Mutating a minibinder against a STAS domain protein

The target is a STAS domain-containing protein from Spirulinales.

Target sequence: MEIKGDKYRVHYDPQTSTIDFQGSLRRMGIADYAPIEKLLENVVEQNPPLITLNLYDLKLLNSAGIRMLSKFVIRIRNQKNIRMIINGTKDSTWQDSSLKNLQRLMPPSHLELRLH

Starting binder sequence: DDEDEEEKLLQKLNNQVLKFPVDIFEALKKILGEENEDFLLKILPKIMDIVFSEVDEEFYKDVDEMKKSKKKGKKKKKKK

Predicted complex (target, then binder):
């Protein structure tokens, strides 16, 4: 399951339960995020025991995108039975700050933040 | 160069934009207690929508104003 834009790609692999974000989502409004949000909700509805969010190759995300990710984490927390791994990079200062704040939205036992 | 500058500004915004609504969530959780967590989790996406509304639009207004200022500066240098 995949969504492509001009400078970005979002892909879900159901065999590994991995959502992969690549590229830059810069001047995207709420309507532009709707297909991505639909993909994310479909993944949660499959009720996997683990979701891996791979952000290592995500260069840029605008505030609407950060809002989208935060609502995704809250949605997973509301399901209560899904654990989460987030893979990010220390080379990106916005990821380091934003992902640590996303981590605060989940119980420590339910989310593992991996900064590479 | 304009894209590099916009990128740096977006990274600075993204460093801080999520801290405030998460701080609010933690404060509300302390005030309301764990028995009210289900209610808090229902309203939290609405808090996120309120906090994040206009943030991206205001950011790009600031970037566009910065680009206008640079263009005016370059035109003045060329005229001299």
């Amino acid at each position: 399951m995949e969504i492509k834009g001009d400078k970005y790609r979002v892909h879900y692999d159901p065999q590994t339960s991995t959502i992969d974000f690549q590229g830059s989502l810069r001047r995207m409004g709420i309507a532009d995020y709707a297909p991505i949000e639909k993909l994310l909700e479909n993944v949660v509805e499959q009720n996997p025991p683990l979701i891996t969010l791979n952000l290592y190759d995500l260069k840029l995300l605008n505030s609407a995108g950060i809002r989208m990710l935060s609502k995704f984490v809250i949605r997973i927390r509301n399901q209560k039975n899904i654990r989460m791994i987030i893979n990010g990079t220390k080379d990106s200062t916005w990821q380091d700050s934003s992902l640590k704040n996303l981590q605060r939205l989940m119980p420590p036992s339910h989310l593992e933040l991996r900064l590479h | 160069d304009d894209e590099d500058e916009e990128e740096k500004l977006l990274q600075k915004l993204n460093n801080q934009v999520l801290k405030f609504p998460v701080d609010i969530f933690e404060a509300l959780k302390k005030i309301l207690g764990e028995e009210n967590e289900d209610f808090l989790l229902k309203i939290l996406p609405k808090i996120m929508d309120i906090v994040f509304s206009e943030v991206d639009e205001e950011f790009y207004k600031d970037v566009d104003e910065m680009k206008k200022s640079k263009k005016k500066g370059k035109k003045k240098k060329k005229k001299k």

All structures and binding changes described here were predicted by computer, and none was measured.

1. Mutating the starting binder with L18E, K19E and D56E made predicted binding weaker. In the binder's first helix, Leu18 had rested against the target's Ile66, Asn101 and Leu102, with Lys19 at the margin. In its second helix, Asp56 had hydrogen-bonded to target Ser63. The mutant could not be placed reliably. A charge against that largely nonpolar patch was a plausible cause, and the starting design remained the baseline.

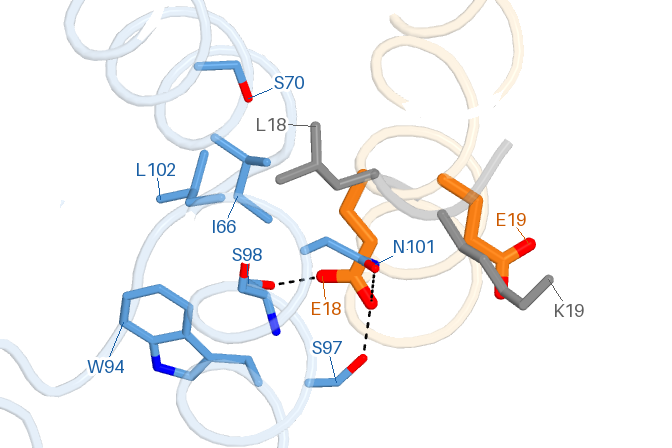
L18E and K19E near target Ile66, Asn101 and Leu102, with old side chains gray, new ones orange and target residues blue. The close-ups each come from a single predicted structure, whose polar contacts are dashed; the description keeps to bonds found in a majority of the models.

2. With L10E, Q11E, V22I and D56Q, computed binding went up. Binder Glu10 gave up leucine's contact with target Leu60 but hydrogen-bonded to the Ser63 backbone, and Glu11 bonded to the backbone of target Trp94. Binder Ile22 met the same target residues as valine (Asn101, Arg104 and Leu105) with a larger nonpolar side chain, while Gln56 only grazed target Ser63. No single mutation could be credited, and all four entered the baseline.

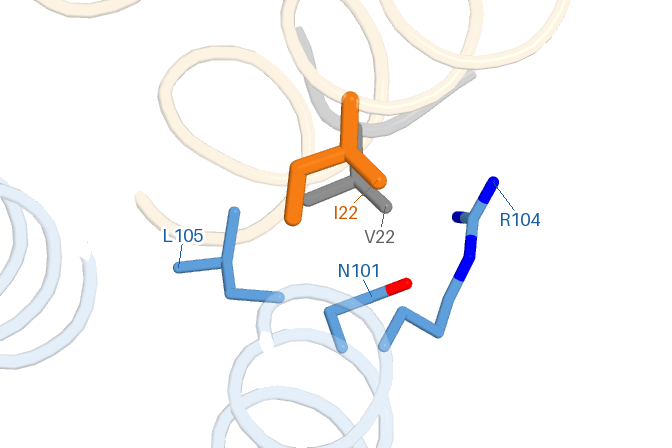
V22I beside target Asn101, Arg104 and Leu105.

3. The mutant carrying E3R, E6R, L18F and F25L was expected to be a much weaker binder and was discarded. Its position on the target was uncertain. Binder Glu3 and Glu6 had lain near target Arg26 and Arg27, where arginines might be repelled, and a ring might not fit Leu18's place against target Ile66 and Leu102. Binder Phe25 had made no consistent contact.

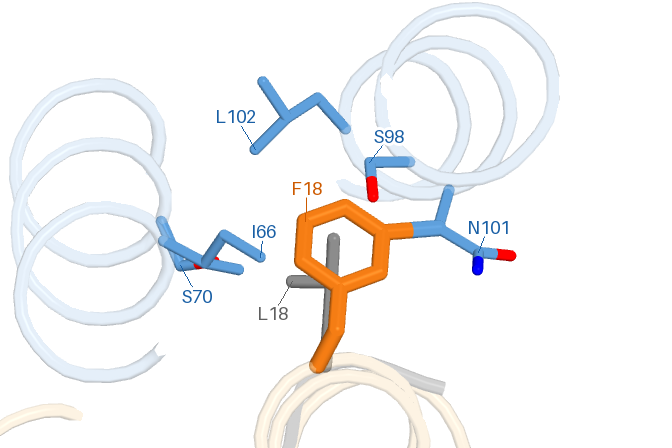
L18F among target Ile66, Ser98, Asn101 and Leu102.

4. Combining E10F, L18K, K19Q and K29L sent computed binding sharply down. No dependable complex emerged, so the explanation was tentative. Lysine at binder position 18 put a charge where leucine had fitted, and phenylalanine at 10 could not supply a side-chain hydrogen bond to target Ser63. Binder Lys19 had touched target Asn101. Any benefit from removing binder Lys29, near the like-charged target Arg77, was hidden, and the baseline stood.

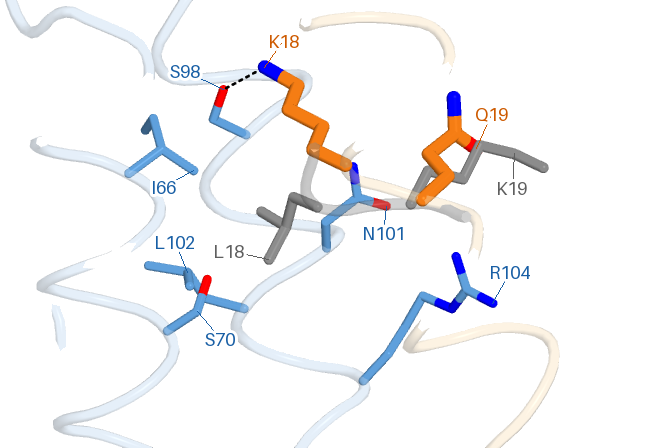
L18K and K19Q near target Ile66, Asn101, Leu102 and Arg104.

5. Together, L13M, N14S, E37D and L44F were predicted to be harmful. Binder Asn14 had hydrogen-bonded to the backbones of target Leu61 and Ser63 and touched Ile66, whereas the shorter serine reached only Ser63. That loss may have mattered, since binder Met13 still touched target Ser63, Asp37 kept the salt bridge to target Arg77, and Phe44 added target Leu105 to its Ile74 contact. None was retained.

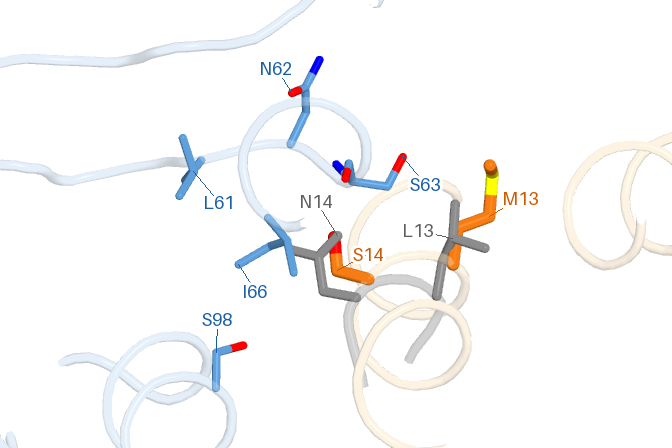
N14S and L13M beside target Leu61, Asn62, Ser63 and Ile66.

6. E7D alone left predicted binding about the same. The shorter acid on the binder's first helix lost contact with target Leu60 but preserved the salt bridge to Arg26. Side-chain length seemed to matter little beside this target loop, and the baseline kept Glu7.

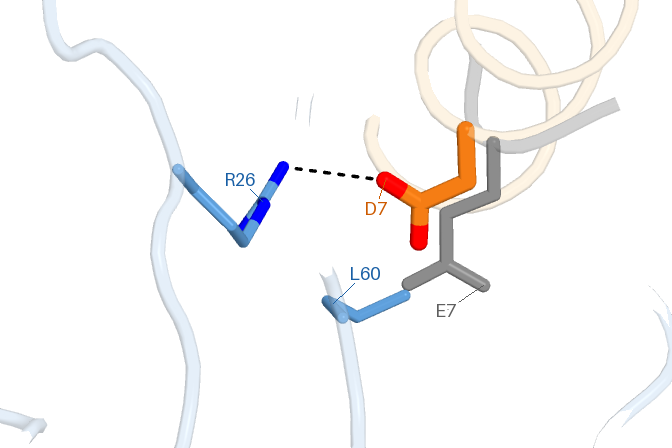
E7D beside target Arg26 and Leu60.

7. Predicted binding was far weaker with E10W, K19D and D49R, which were set aside. The mutant had no trustworthy placement. Binder Asp49 had formed salt bridges with target Arg67 and Lys71, so arginine there probably exchanged attraction for repulsion. Tryptophan may also have crowded binder Glu10's site at target Asn62 and Ser63, while K19D reversed a charge beside target Asn101.

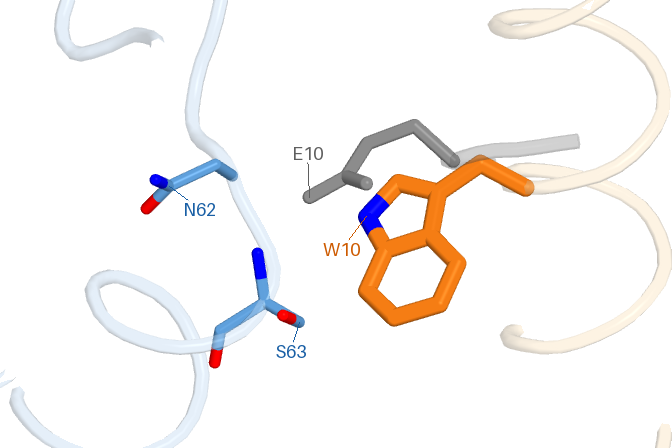
E10W, superimposed on the baseline's pose, beside target Asn62 and Ser63.

8. The combination of N15S, P21L and D62A was expected to help, and it became the baseline. At binder position 15, the hydrogen bond shifted from target Ser97 to Ser98. Positions 21 and 62 made no lasting contact before or after. Replacing a proline may have steadied the first helix, and binder Phe25 now reached target Leu105, but the three effects could not be separated.

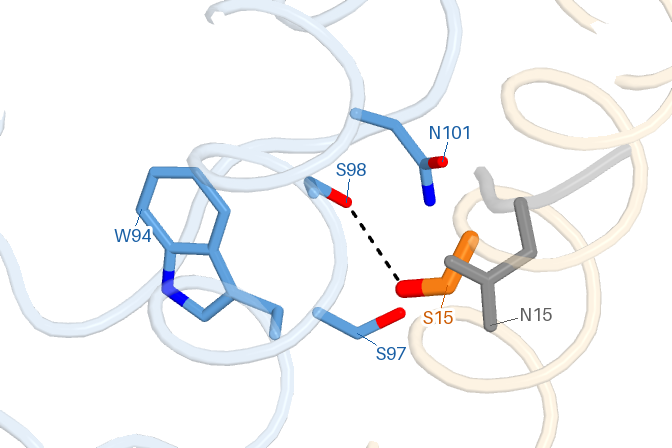
N15S near target Trp94, Ser97, Ser98 and Asn101.

9. Q56F was predicted to be harmless, though no improvement. In the current baseline, binder Gln56 hydrogen-bonded to the backbones of target Met28 and Ala64. Phenylalanine lost those bonds and kept only the contact with target Ser63, which suggested that they were dispensable or that shifts elsewhere compensated. Gln56 stayed.

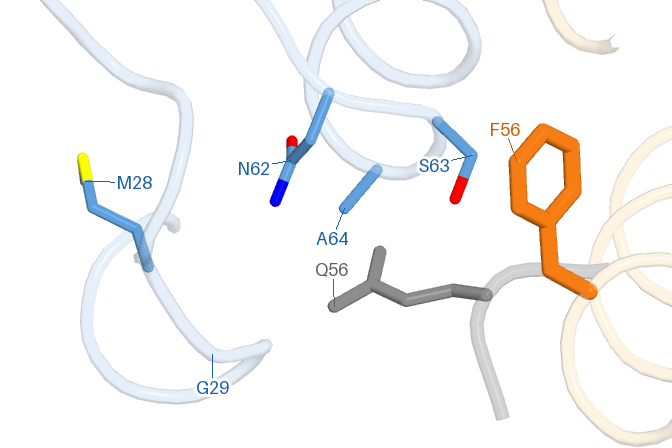
Q56F near target Met28, Ser63 and Ala64.

10. Computed binding went down with L18I, E37Y and D38H, so the baseline was unchanged. Binder Ile18 retained leucine's contacts with target Ile66, Ser98 and Leu102 but missed Asn101. On the second helix, replacing Glu37 and Asp38 removed salt bridges to target Arg77 and Lys80, and the new rings scarcely reached the target. Either the altered shape or the lost charge pairing could have been responsible.

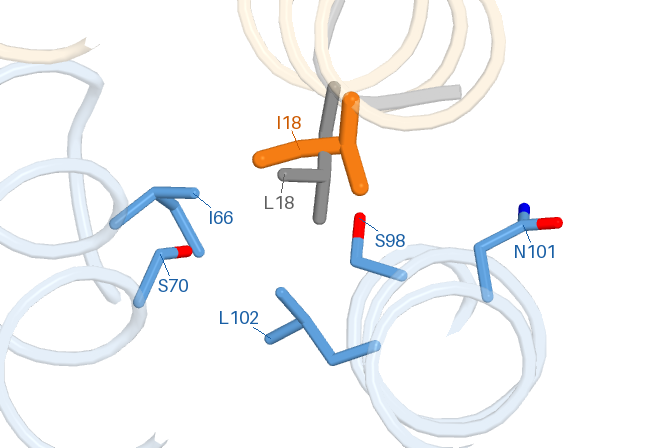
L18I among target Ile66, Ser98, Asn101 and Leu102.

11. With P45V alone, predicted binding was stronger, and the mutation joined the baseline. Valine lay against target Lys71 and Ile74 just as proline had, so its partners did not explain the gain. Proline lacks the backbone NH used in helical hydrogen bonding, and valine may have regularized the binder's second helix while preserving a small nonpolar contact.

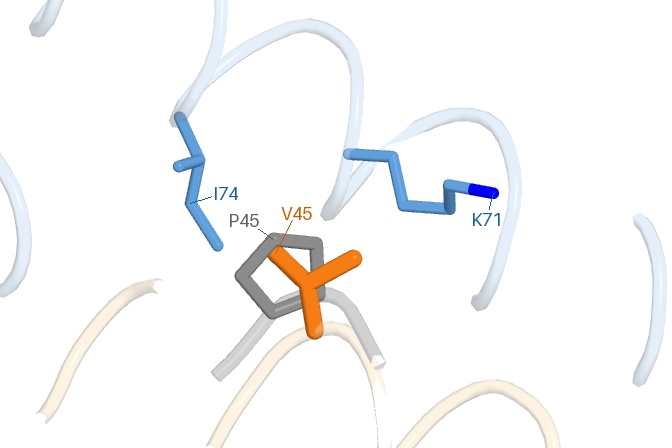
P45V against target Lys71 and Ile74.

12. L18H by itself was expected to hurt greatly and was rejected. Histidine still touched target Ile66 and Leu102, traded Ser98 for Asn101, and even gained a hydrogen bond to Ser70. That bond apparently could not repay the cost of setting a rigid, polar ring against nonpolar side chains. This mutant isolated the sensitivity of binder position 18, which earlier combinations had only suggested.

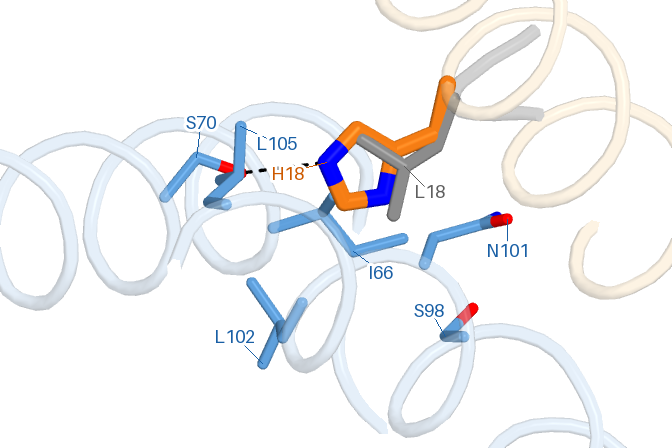
L18H among target Ile66, Ser70, Asn101 and Leu102.

13. Q56N produced no appreciable change in computed binding. Binder Asn56 kept glutamine's hydrogen bonds to target Asn62 and the Met28 and Ala64 backbones, and added a bond to the Ser63 backbone. Since neither adding bonds here nor removing them with phenylalanine changed the prediction much, this position appeared tolerant. The baseline retained glutamine.

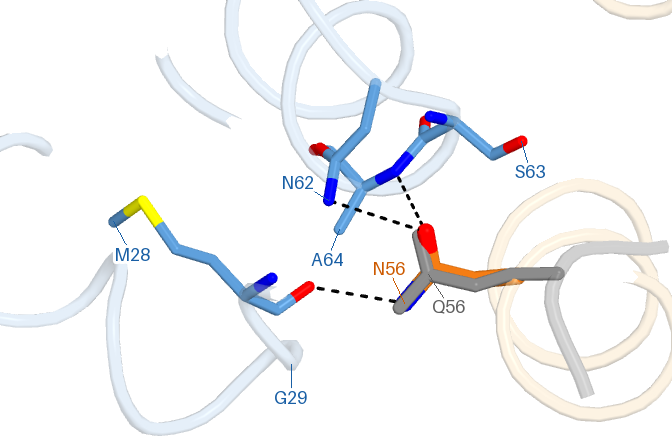
Q56N near target Met28, Asn62, Ser63 and Ala64.

14. E11P, I22E, E26Y and D64F gave a mutant expected to be a weaker binder, and none was kept. Binder Glu22 gained a salt bridge to target Arg104 but lost isoleucine's contact with Leu102, while Tyr26 made new hydrogen bonds to target Arg77 and the Arg104 backbone. Binder Phe64 lost aspartate's salt bridge to target Arg27. Pro11 no longer touched target Leu60 and may have distorted the first helix. The losses presumably outweighed the new polar contacts.

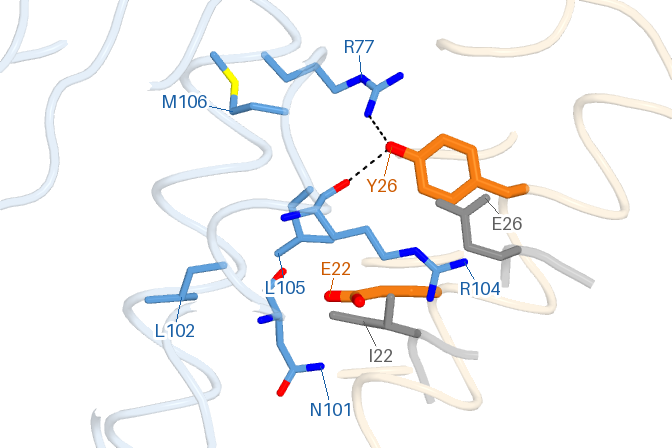
I22E and E26Y near target Arg77, Leu102, Arg104 and Leu105.

15. Computed binding rose with E7D, I47A and M48F, and all three passed into the baseline. Binder Met48 had touched only target Ser70, whereas phenylalanine spread across Ser70, Lys71 and Ile74. Binder Asp7 kept the salt bridge to target Arg26, and position 47 stayed clear of the target. Because E7D had been neutral earlier, the broader aromatic contact was a likely contributor, although M48F was never tested alone.

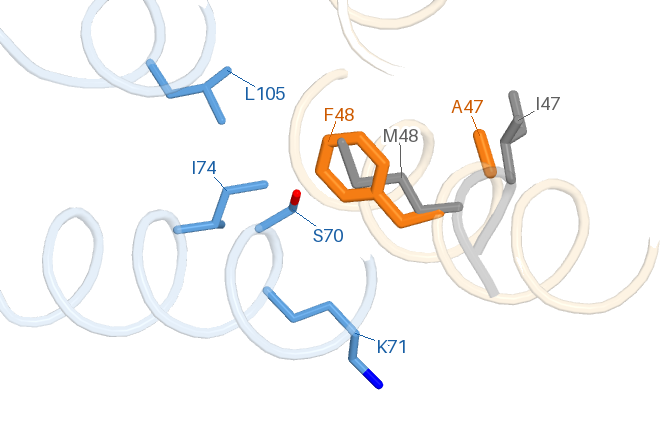
M48F and I47A near target Ser70, Lys71 and Ile74.

16. The single mutation D64Y was predicted to be harmful. Binder Asp64 had formed a salt bridge with target Arg27, and tyrosine found no stable partner. The hydrogen bond from binder Gln56 to target Asn62 also disappeared. As with phenylalanine in mutant 14, a ring seemed a poor substitute for the charge, and Asp64 stayed.

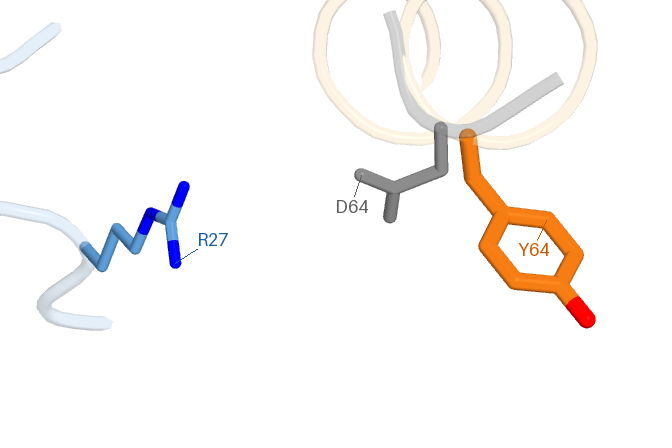
D64Y near target Arg27.

17. Predicted binding weakened with D7L, K19S and Y60D, leaving the baseline in place. Binder Leu7 touched target Arg26, Leu60 and Asn62 but could not form aspartate's salt bridge. Ser19 made only glancing contact where lysine had met target Asn101, and Asp60 lost tyrosine's contacts with target Arg27 and Asn62. Any of these losses could have contributed.

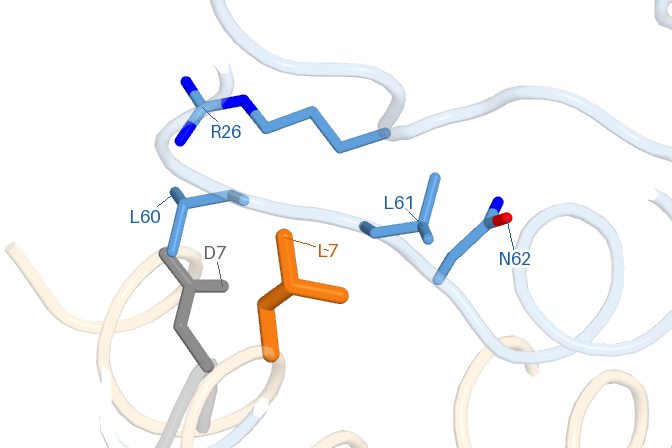
D7L beside target Arg26, Leu60 and Asn62.

The best design was mutant 15, which carried E7D, L10E, Q11E, N15S, P21L, V22I, P45V, I47A, M48F, D56Q and D62A. Its interface was modelled with confidence, and its predicted binding was far stronger than that of the starting design.

Final binder sequence: DDEDEEDKLEEKLNSQVLKFLIDIFEALKKILGEENEDFLLKILVKAFDIVFSEVQEEFYKAVDEMKKSKKKGKKKKKKK

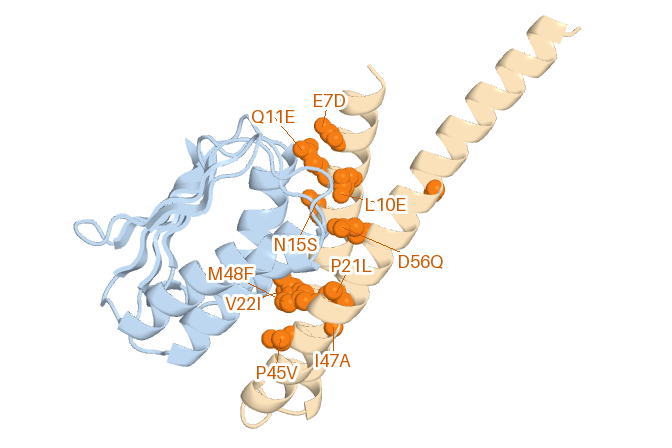
The final complex, with the target pale blue, the binder pale orange and side chains that differ from the start shown as orange spheres.

The predictions favored a nonpolar center contributed by two binder helices. On the first, Leu18 and Ile22 covered the target surface around Asn101, Leu102 and Leu105, supported by Phe25. Every mutant that replaced Leu18 was predicted to bind more weakly, although only histidine was tested alone. On the second, Leu41, Leu44, Val45 and Phe48 gathered around target Ile74, with Phe52 against target Ile66 and Arg67. Valine was preferred to proline at binder position 45.

Around this center, the predictions favored acids facing the target's basic residues: binder positions 3, 6, 7 and 64 toward Arg26 and Arg27, 23 and 26 toward Arg104, 37 toward Arg77, and 49 toward Arg67 and Lys71. The evidence was most direct for Asp64. Polar binder residues Glu10, Asn14 and Ser15 supplied hydrogen bonds to target Ser63 and Ser98, and binder Tyr60 lay against target Arg27. Position 56 accepted either an amide or a ring.

The changes to avoid, according to these predictions, were polar, charged or bulky replacements for binder Leu18, and the removal or reversal of salt-bridging acids, with the exception that binder Asp38's bridge was absent from the final complex. An extra hydrogen bond was not, in itself, a sign of stronger predicted binding.